# An antibody Fv at the surface of a DUF559 domain-containing protein

The starting design was an antibody Fv placed against a DUF559 domain-containing protein from Eubacteriales, whose sequence here may represent a single domain. Nothing was assayed, and all structures and effects on binding came from a model's predictions.

Target sequence: MTQDKIRQMLEELEIPFRYHHFSQKEMEDIPLPIAVWIIPGTENFHADGQTYHRIRKLEIELYTDDKDWELEEKLENILTKHGIAWEQTASEWLQSEKMWESLYEMEV

Starting design: VH: QVQLVQSGAEVKKTGSSVKVSCKASGYTFNDGVIHWVRQAPGQALEWMGHFDVAQSRAKYNDKFKGRVTLTVDRSMSTAYMELSSLRSEDTAMYYCKTAYKRSSYWGQGTMVTVSS VL: DIVMTQSPDSLAVSLGERATINCKSSQSVYLSVFLGDALTWYQQKPGQPPKLLIYWASNRASGVPDRFSGSGSGTDFTLTISSLQAEDVAVYYCQNSSVNHRTFGQGTKVEIK

Predicted complex (target, then binder):
């Protein structure tokens, strides 16, 4: 998937989302829930000494006031609709930040 | 130009309710967040809660849990704060506020006076 | 809740001199997803609603004069007015503007000496 297609897909979630982090310049009134997406790297498919295909790793981080089963299901359904095999790798309370974090990993 | 205009001052008896309106203009209300903040005479500011208009979600300061209800009318670009079971300690100036483009915009305030 | 404690409660400063207001939070207000401290400063003049001065500890809001600056991190924050003007007479509030509870300090009244 291209970056533009990932962005269009995440727009379906209907919450604020940004690449990697939120800019401090825009933050004064961005309440939870929010999301962050990260492309940490790509995997290549190689044949005959050439790179034929790139598989992008995608991480999505949801931040909510408390565990939000409905929002998590919404994201999971969006990913499944786009043919993406996702895995929730963590869902936990961040005591120092007083918010819930749900982490997703996938290949796109 | 961003503007928040609040309803007029109110005098209420203990045990009753008050509903303050906040009409917004000059920005996209449906994408914004409205906060409610109060200030008793001579006291510090106190955050009551917010309403995220885009997500239709309210969040409340636990101090007011069960007594504050935040709503909006999207068609009129108006936010409402209702405080029930009024006490004399609820006598305060009530403000709505929003943020837009690295600035904060506040309503003019609504004085609510609660007496026995 | 995160308690915000300001010091001093009041401050008298001569025109053109530096005014310094401190704000301490009972716990960190750092938010990793924003790479910053969710600490906001407001100015409130008598009979007026508050006015935003500083957000994210050190960013000046639109239209705020350069003499206002914010600094600090973690739990200890400072608002500095480098050269006090007559129009700066007001009450100043810090606020924890983190996502769960937006608590204010008790305020610091700044007056001309």
């Amino acid at each position: 998937m291209t970056q533009d297609k990932i962005r269009q897909m995440l727009e379906e979630l209907e919450i604020p989302f940004r690449y990697h982090h939120f800019s401090q310049k825009e933050m004064e009134d961005i309440p939870l829930p929010i999301a962050v997406w990260i492309i940490p790297g790509t995997e290549n498919f190689h044949a005959d000494g050439q790179t034929y295909h790139r598989i992008r790793k995608l991480e999505i981080e949801l931040y909510t006031d408390d565990k939000d089963w409905e929002l998590e299901e919404k994201l999971e359904n969006i990913l499944t609709k786009h043919g993406i095999a996702w895995e929730q790798t963590a869902s936990e309370w961040l005591q120092s930040e007083k918010m819930w974090e749900s982490l997703y990993e996938m290949e796109v | 130009q961003v503007q928040l205009v609040q309803s007029g001052a109110e005098v209420k008896k203990t045990g009753s309710s008050v509903k303050v309106s906040c009409k917004a203009s000059g920005y996209t209300f449906n994408d914004g967040v409205i906060h409610w903040v109060r200030q008793a005479p001579g006291q510090a500011l106190e955050w009551m809660g917010h309403f995220d208009v885009a997500q239709s979600r309210a969040k409340y300061n636990d101090k007011f849990k069960g007594r504050v209800t935040l709503t909006v009318d999207r068609s009129m670009s108006t936010a409402y704060m209702e405080l029930s079971s009024l006490r004399s300690e609820d006598t305060a100036m009530y403000y709505c506020k929003t943020a837009y483009k690295r600035s904060s915009y506040w309503g003019q305030g609504t004085m609510v006076t609660v007496s026995s | 809740d995160i308690v915000m404690t300001q010091s001093p409660d009041s401050l008298a400063v001569s025109l053109g001199e530096r005014a310094t207001i401190n704000c301490k939070s009972s716990q960190s207000v750092y938010l990793s997803v924003f790479l910053g401290d969710a600490l906001t400063w407001y100015q409130q003049k008598p009979g007026q609603p508050p006015k935003l001065l500083i957000y994210w500890a050190s960013n000046r809001a639109s239209g705020v004069p350069d003499r206002f600056s914010g600094s600090g991190s973690g739990t200890d924050f400072t608002l500095t007015i480098s050269s006090l003007q007559a129009e700066d007479v007001a009450v100043y509030y810090c606020q924890n503007s983190s996502v769960n509870h937006r608590t204010f300090g008790q305020g610091t009244k700044v007056e001309i000496k």

Numbering is sequential along each chain, and binder residues are marked heavy or light. The Fv sat mainly on a target loop running from His21 to Pro33. CDR-L1 paired backbones with target Phe22 and reached target Tyr63 and Glu97, while CDR-L3 met target Asp29, Leu32 and Lys98. Heavy Val33, His50 and Asp52 surrounded target Pro31, and heavy Arg57 and Lys59 formed salt bridges with target Asp68 and Asp65, respectively. Each trial was compared with the best design up to that point, called the parent sequence.

## CDR-L1 and the neighbouring framework

In the first trial, light Phe34Tyr tightened the predicted hold on the target. The phenylalanine had rested against target Phe22 and Ile34. Tyrosine kept the Phe22 contact, met Asp29, and hydrogen-bonded to the target's Ile30 backbone and, through its own backbone, to Gln24. The added hydroxyl plausibly let an aromatic anchor engage the polar loop as well. Although heavy Arg57 lost its salt bridge with target Asp68, this variant became the parent sequence.

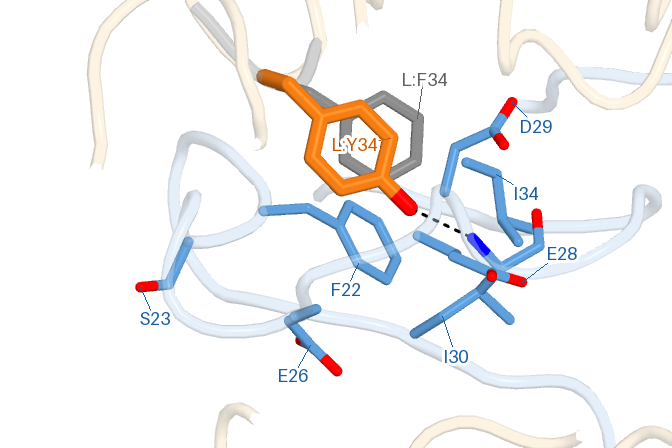
Light Phe34Tyr beside target Phe22, Asp29, Ile30 and Ile34, with the old side chain in gray, the new one in orange and target residues in blue. Each close-up shows one of several predicted models, with close polar atoms joined by dashes; only those that persist from model to model count as bonds in the text.

With light Tyr55Phe, the predicted association was on par with that of the parent sequence. This framework tyrosine had lain against target Met27, whereas phenylalanine only grazed target Gln24. Neither the hydroxyl nor that packing seemed essential at this stage, and the mutation was not kept.

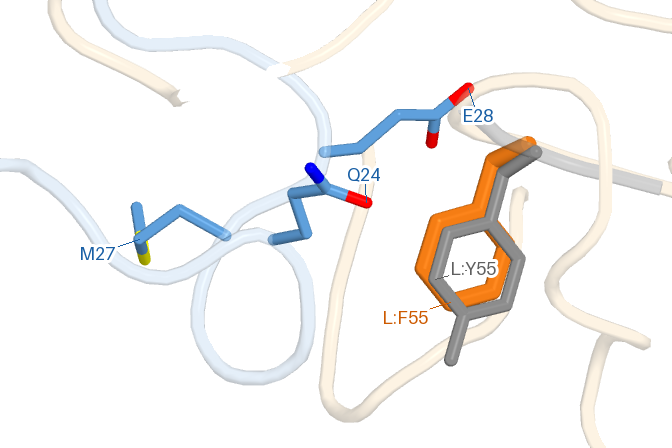
Light Tyr55Phe near target Gln24, Met27 and Glu28.

Predicted affinity was maintained after light Val33Met. Both residues paired backbones with target Phe22 and leaned on target Tyr63, and the longer methionine also reached target Met99. A main-chain bond can survive a change of side chain, which may explain the tolerance. Valine stayed.

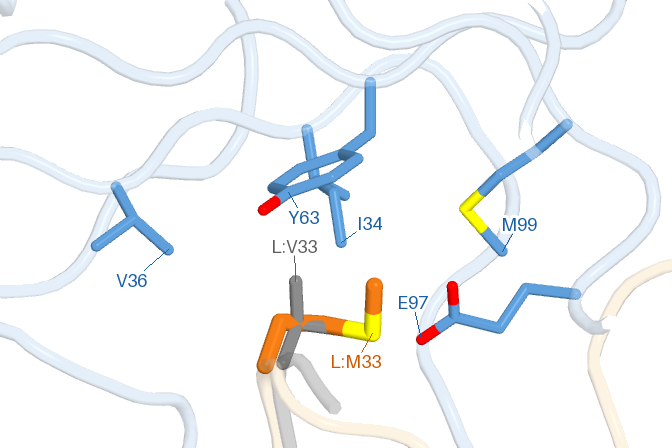
Light Val33Met among target Ile34, Tyr63 and Met99.

The model indicated that light Leu31Asp severely weakened the interface. Leucine had packed against target Asp29 and Glu97, but the variant could not be placed on the target with confidence. A carboxylate between these acidic residues would probably be repelled, although no reliable structure showed this. The mutation was discarded.

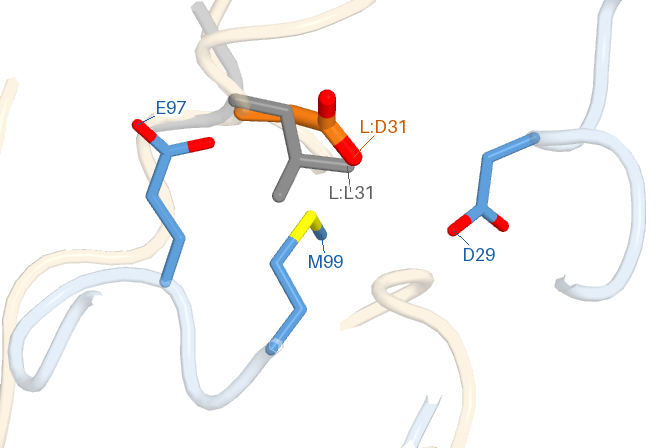
Light Leu31Asp laid onto the earlier design's pose, near target Asp29, Glu97 and Met99.

Light Leu31Asp/Leu35Phe/Gly36Pro left the predicted hold far looser, again with no dependable binding arrangement. In the parent sequence, light Leu35 had contacted target His21 and bonded through its backbone to target Gln24, which light Gly36 just brushed. Since the aspartate alone had caused a comparable loss, the other mutations could not be judged. None was retained.

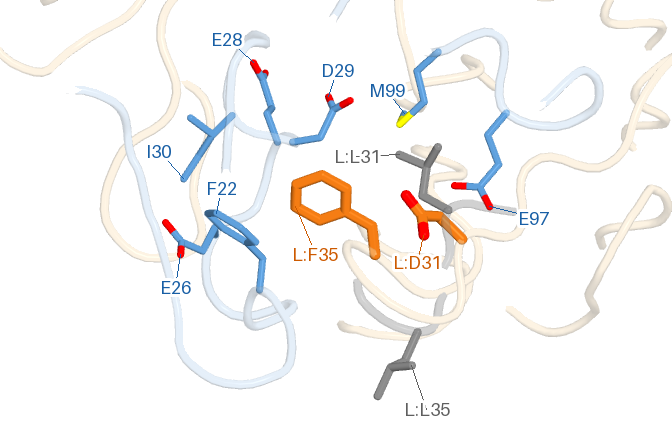
Light Leu35Phe and Leu31Asp laid onto the earlier design's pose, with target Phe22, Asp29 and Glu97.

## Around target Glu28 and Asp29

For the binder carrying light Arg102Tyr, the computed association matched that of the parent sequence. The salt bridge from this CDR-L3 position to target Asp29 became a hydrogen bond, suggesting that a neutral donor could serve the carboxylate about as well as a positive charge. Arginine remained in place.

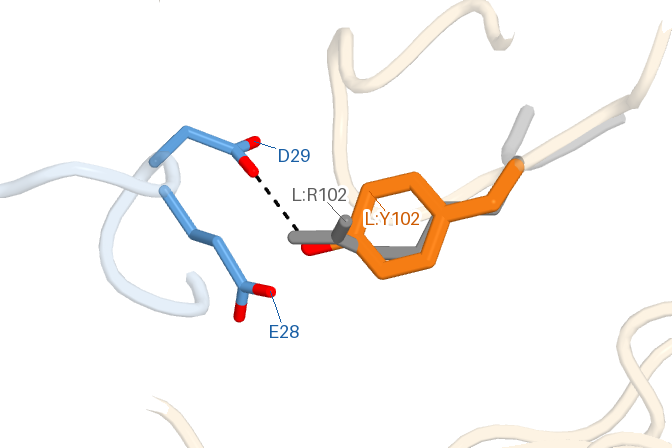
Light Arg102Tyr beside target Glu28 and Asp29.

Predicted affinity increased following heavy Ala99Asn, in CDR-H3. Alanine had touched target Glu28, whereas asparagine settled against target Met27. Around it, heavy Lys101 paired backbones with Met27, light Tyr55 bonded to the target Lys25 backbone, and heavy His35 switched its hydrogen bond from target Glu28 to Asp29. Heavy Lys97 lost a salt bridge with Glu28. The benefit may therefore have come from a reseating of the whole loop. This variant became the parent sequence.

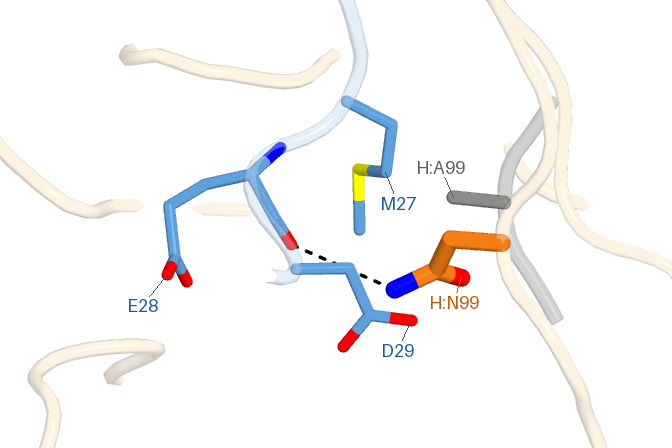
Heavy Ala99Asn next to target Met27, Glu28 and Asp29.

## The light-chain loops

In the model, light Gln27Tyr/Ser32Arg/Val33Ile left the interface about as strong as before. Position 27 gave up a marginal contact with target Lys98, and arginine exchanged the serine's hydrogen bonds to target Glu97 for a salt bridge with target Glu61. Isoleucine preserved the backbone pairing with target Phe22. Elsewhere, heavy Asp62 and light Asp1 formed salt bridges with target Lys98, while heavy Lys59 lost its bridge to target Asp65. Gains and losses may have cancelled, and the set was not adopted.

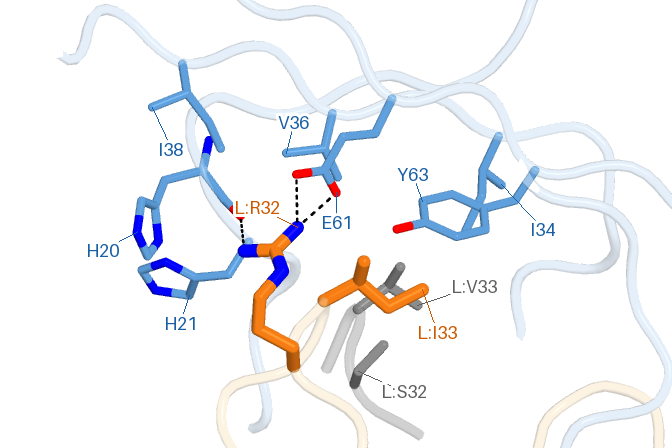
Light Val33Ile and Ser32Arg near target Val36, Glu61 and Tyr63.

Light Trp56Thr, in CDR-L2, greatly loosened the predicted hold. Threonine still touched target Gln24, as tryptophan had, and even added a hydrogen bond to its backbone. However, heavy Asn99 and Lys101 lost their contacts with target Met27, and heavy His35 its bond to target Asp29. The broad indole may have supported the loop in a position that suited the heavy chain. Tryptophan was kept.

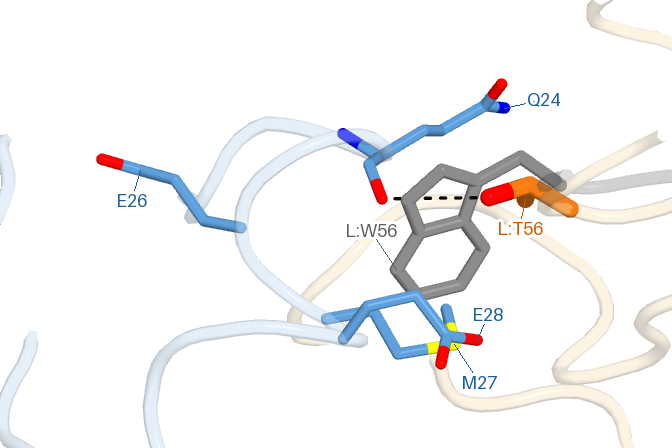
Light Trp56Thr beside target Gln24, Glu26, Met27 and Glu28.

With light Ser97Val, the predicted association was disfavored relative to the parent sequence. Neither side chain at this CDR-L3 position made a lasting contact with the target, so the contacts did not explain the loss. An effect of the branched valine on loop shape was possible. Serine was retained.

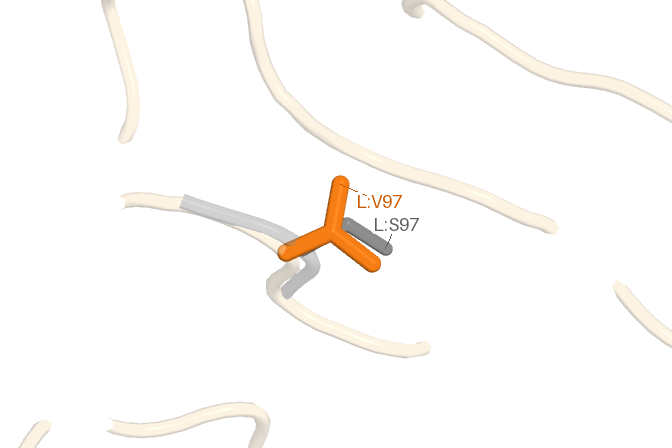
Light Ser97Val, with no target residue close enough to be drawn.

Computed affinity was essentially unchanged by light Ser32Lys. Lysine kept the backbone hydrogen bond to target Glu97 but lost the one from the serine side chain. It instead lay along target Tyr63 and Glu97 and formed a salt bridge with target Glu101. The exchange appeared to be an even one, and the parent sequence stood.

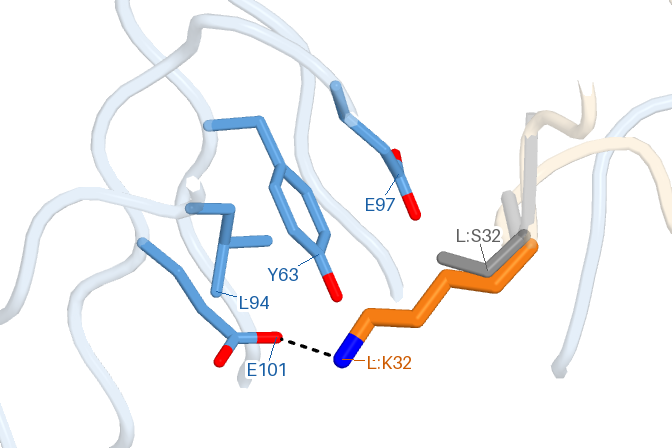
Light Ser32Lys among target Tyr63, Glu97 and Glu101.

## Contacts across the heavy and light chains

According to the model, heavy Ser104Gln combined with light Leu31Ser/Ser32Lys strengthened the interface. Heavy Ser104 had made no persistent contact, but glutamine hydrogen-bonded to target Glu28. Heavy His35, Lys97 and Asn99 also engaged that carboxylate, while the His35 bond to target Asp29 and the heavy Lys101 pairing with target Met27 disappeared. Light Ser31, like the leucine in this parent sequence, scarcely reached target Glu97, and light Lys32 again bridged to target Glu101.

Because the lysine alone had been neutral, the gain presumably required at least one of the other mutations. The network around Glu28 offered a plausible explanation, but the glutamine was never tested alone. All three mutations entered the parent sequence.

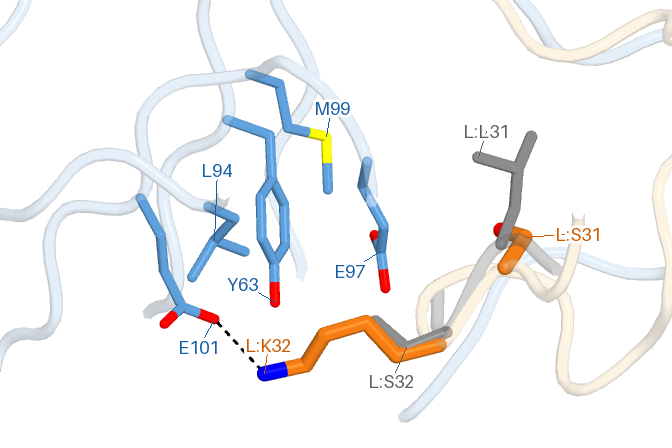
Light Ser32Lys and Leu31Ser near target Tyr63, Glu97, Met99 and Glu101.

Light Tyr34Trp/Leu35Phe/Arg102Glu made the predicted hold much looser. Tryptophan stayed against target Phe22 but lacked the tyrosine's bond to the target Ile30 backbone and its packing on Ser23, Glu26 and Asp29. Phenylalanine reproduced the leucine's contacts. Glutamate abolished the arginine's salt bridges with target Glu28 and Asp29, and heavy Lys59 also parted from target Asp65. Both the charge reversal and the bulkier ring were plausible causes, but they could not be separated. The set was dropped.

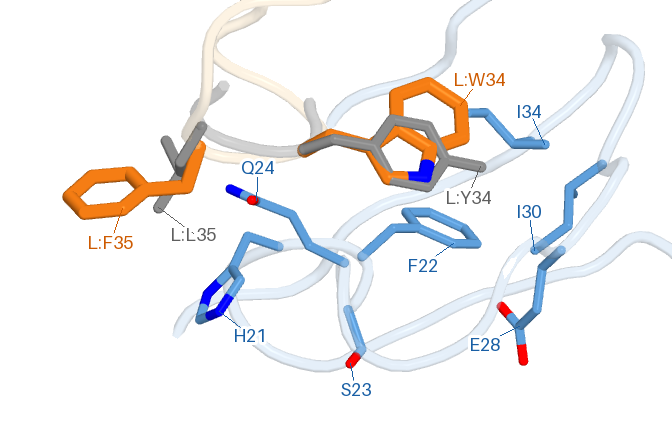
Light Tyr34Trp and Leu35Phe beside target His21, Phe22, Gln24 and Ile30.

For the binder carrying heavy Lys59Glu, the modelled association was less favorable than for the parent sequence. This CDR-H2 lysine had formed a salt bridge with target Asp65, and glutamate put a like charge beside it. Heavy Arg57 and light Asn100 took up contacts with Asp65, but apparently did not offset the repulsion or the loss of the heavy His35 bond to target Glu28. Lysine stayed.

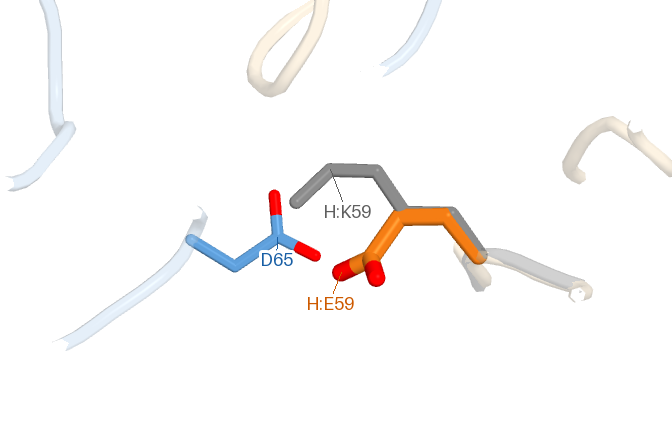
Heavy Lys59Glu next to target Asp65.

Predicted affinity held steady following light Ser31Asn. Asparagine packed against target Glu97, which serine had only skimmed, while light Trp56 lost a hydrogen bond to the target Glu26 backbone. Tolerance of an amide so similar in shape to aspartate supported charge as the cause of the earlier loss at this position, although the parent sequences differed. The mutation was not carried forward.

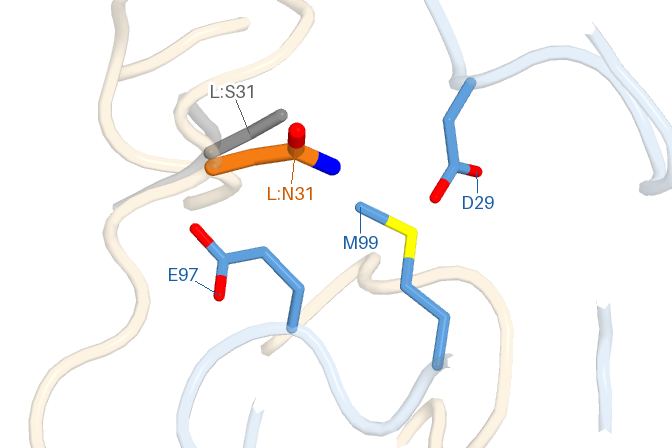
Light Ser31Asn near target Asp29, Glu97 and Met99.

## The resulting interface

The best design came from the twelfth trial and carried heavy Ala99Asn/Ser104Gln and light Leu31Ser/Ser32Lys/Phe34Tyr. It was predicted to bind far better than the starting design, and its interface was modelled with confidence.

Final design: VH: QVQLVQSGAEVKKTGSSVKVSCKASGYTFNDGVIHWVRQAPGQALEWMGHFDVAQSRAKYNDKFKGRVTLTVDRSMSTAYMELSSLRSEDTAMYYCKTNYKRSQYWGQGTMVTVSS VL: DIVMTQSPDSLAVSLGERATINCKSSQSVYSKVYLGDALTWYQQKPGQPPKLLIYWASNRASGVPDRFSGSGSGTDFTLTISSLQAEDVAVYYCQNSSVNHRTFGQGTKVEIK

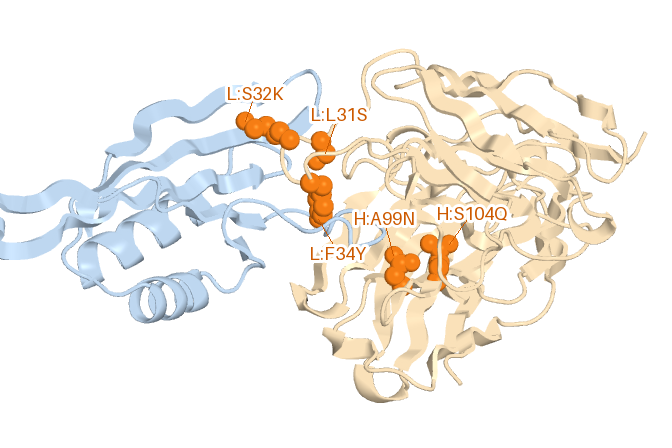
The whole final complex, with the target in pale blue, the binder in pale orange and side chains that differ from the start as orange spheres.

The predictions favored a binder that gripped the target's His21 to Pro33 loop with both chains. They preferred tyrosine at light 34, combining packing on target Phe22 with a bond to the Ile30 backbone, and the large tryptophan at light 56 against target Gln24. Target Glu28 and Asp29 were best met by hydrogen-bond donors and positive charges, supplied by heavy His35, Lys97, Asn99 and Gln104 and light Arg102. Lysine at heavy 59 suited target Asp65, while heavy Val33, His50 and Asp52 continued to enclose target Pro31.

There was latitude for different hydrophobic residues at light 33, for serine or a basic residue at light 32, and for neutral residues at light 31. The predictions argued against acidic side chains facing the target's carboxylates, at light 31, heavy 59 and probably light 102. They also disfavored shrinking light 56 to threonine and placing valine at light 97, even though that position made no steady contact with the target.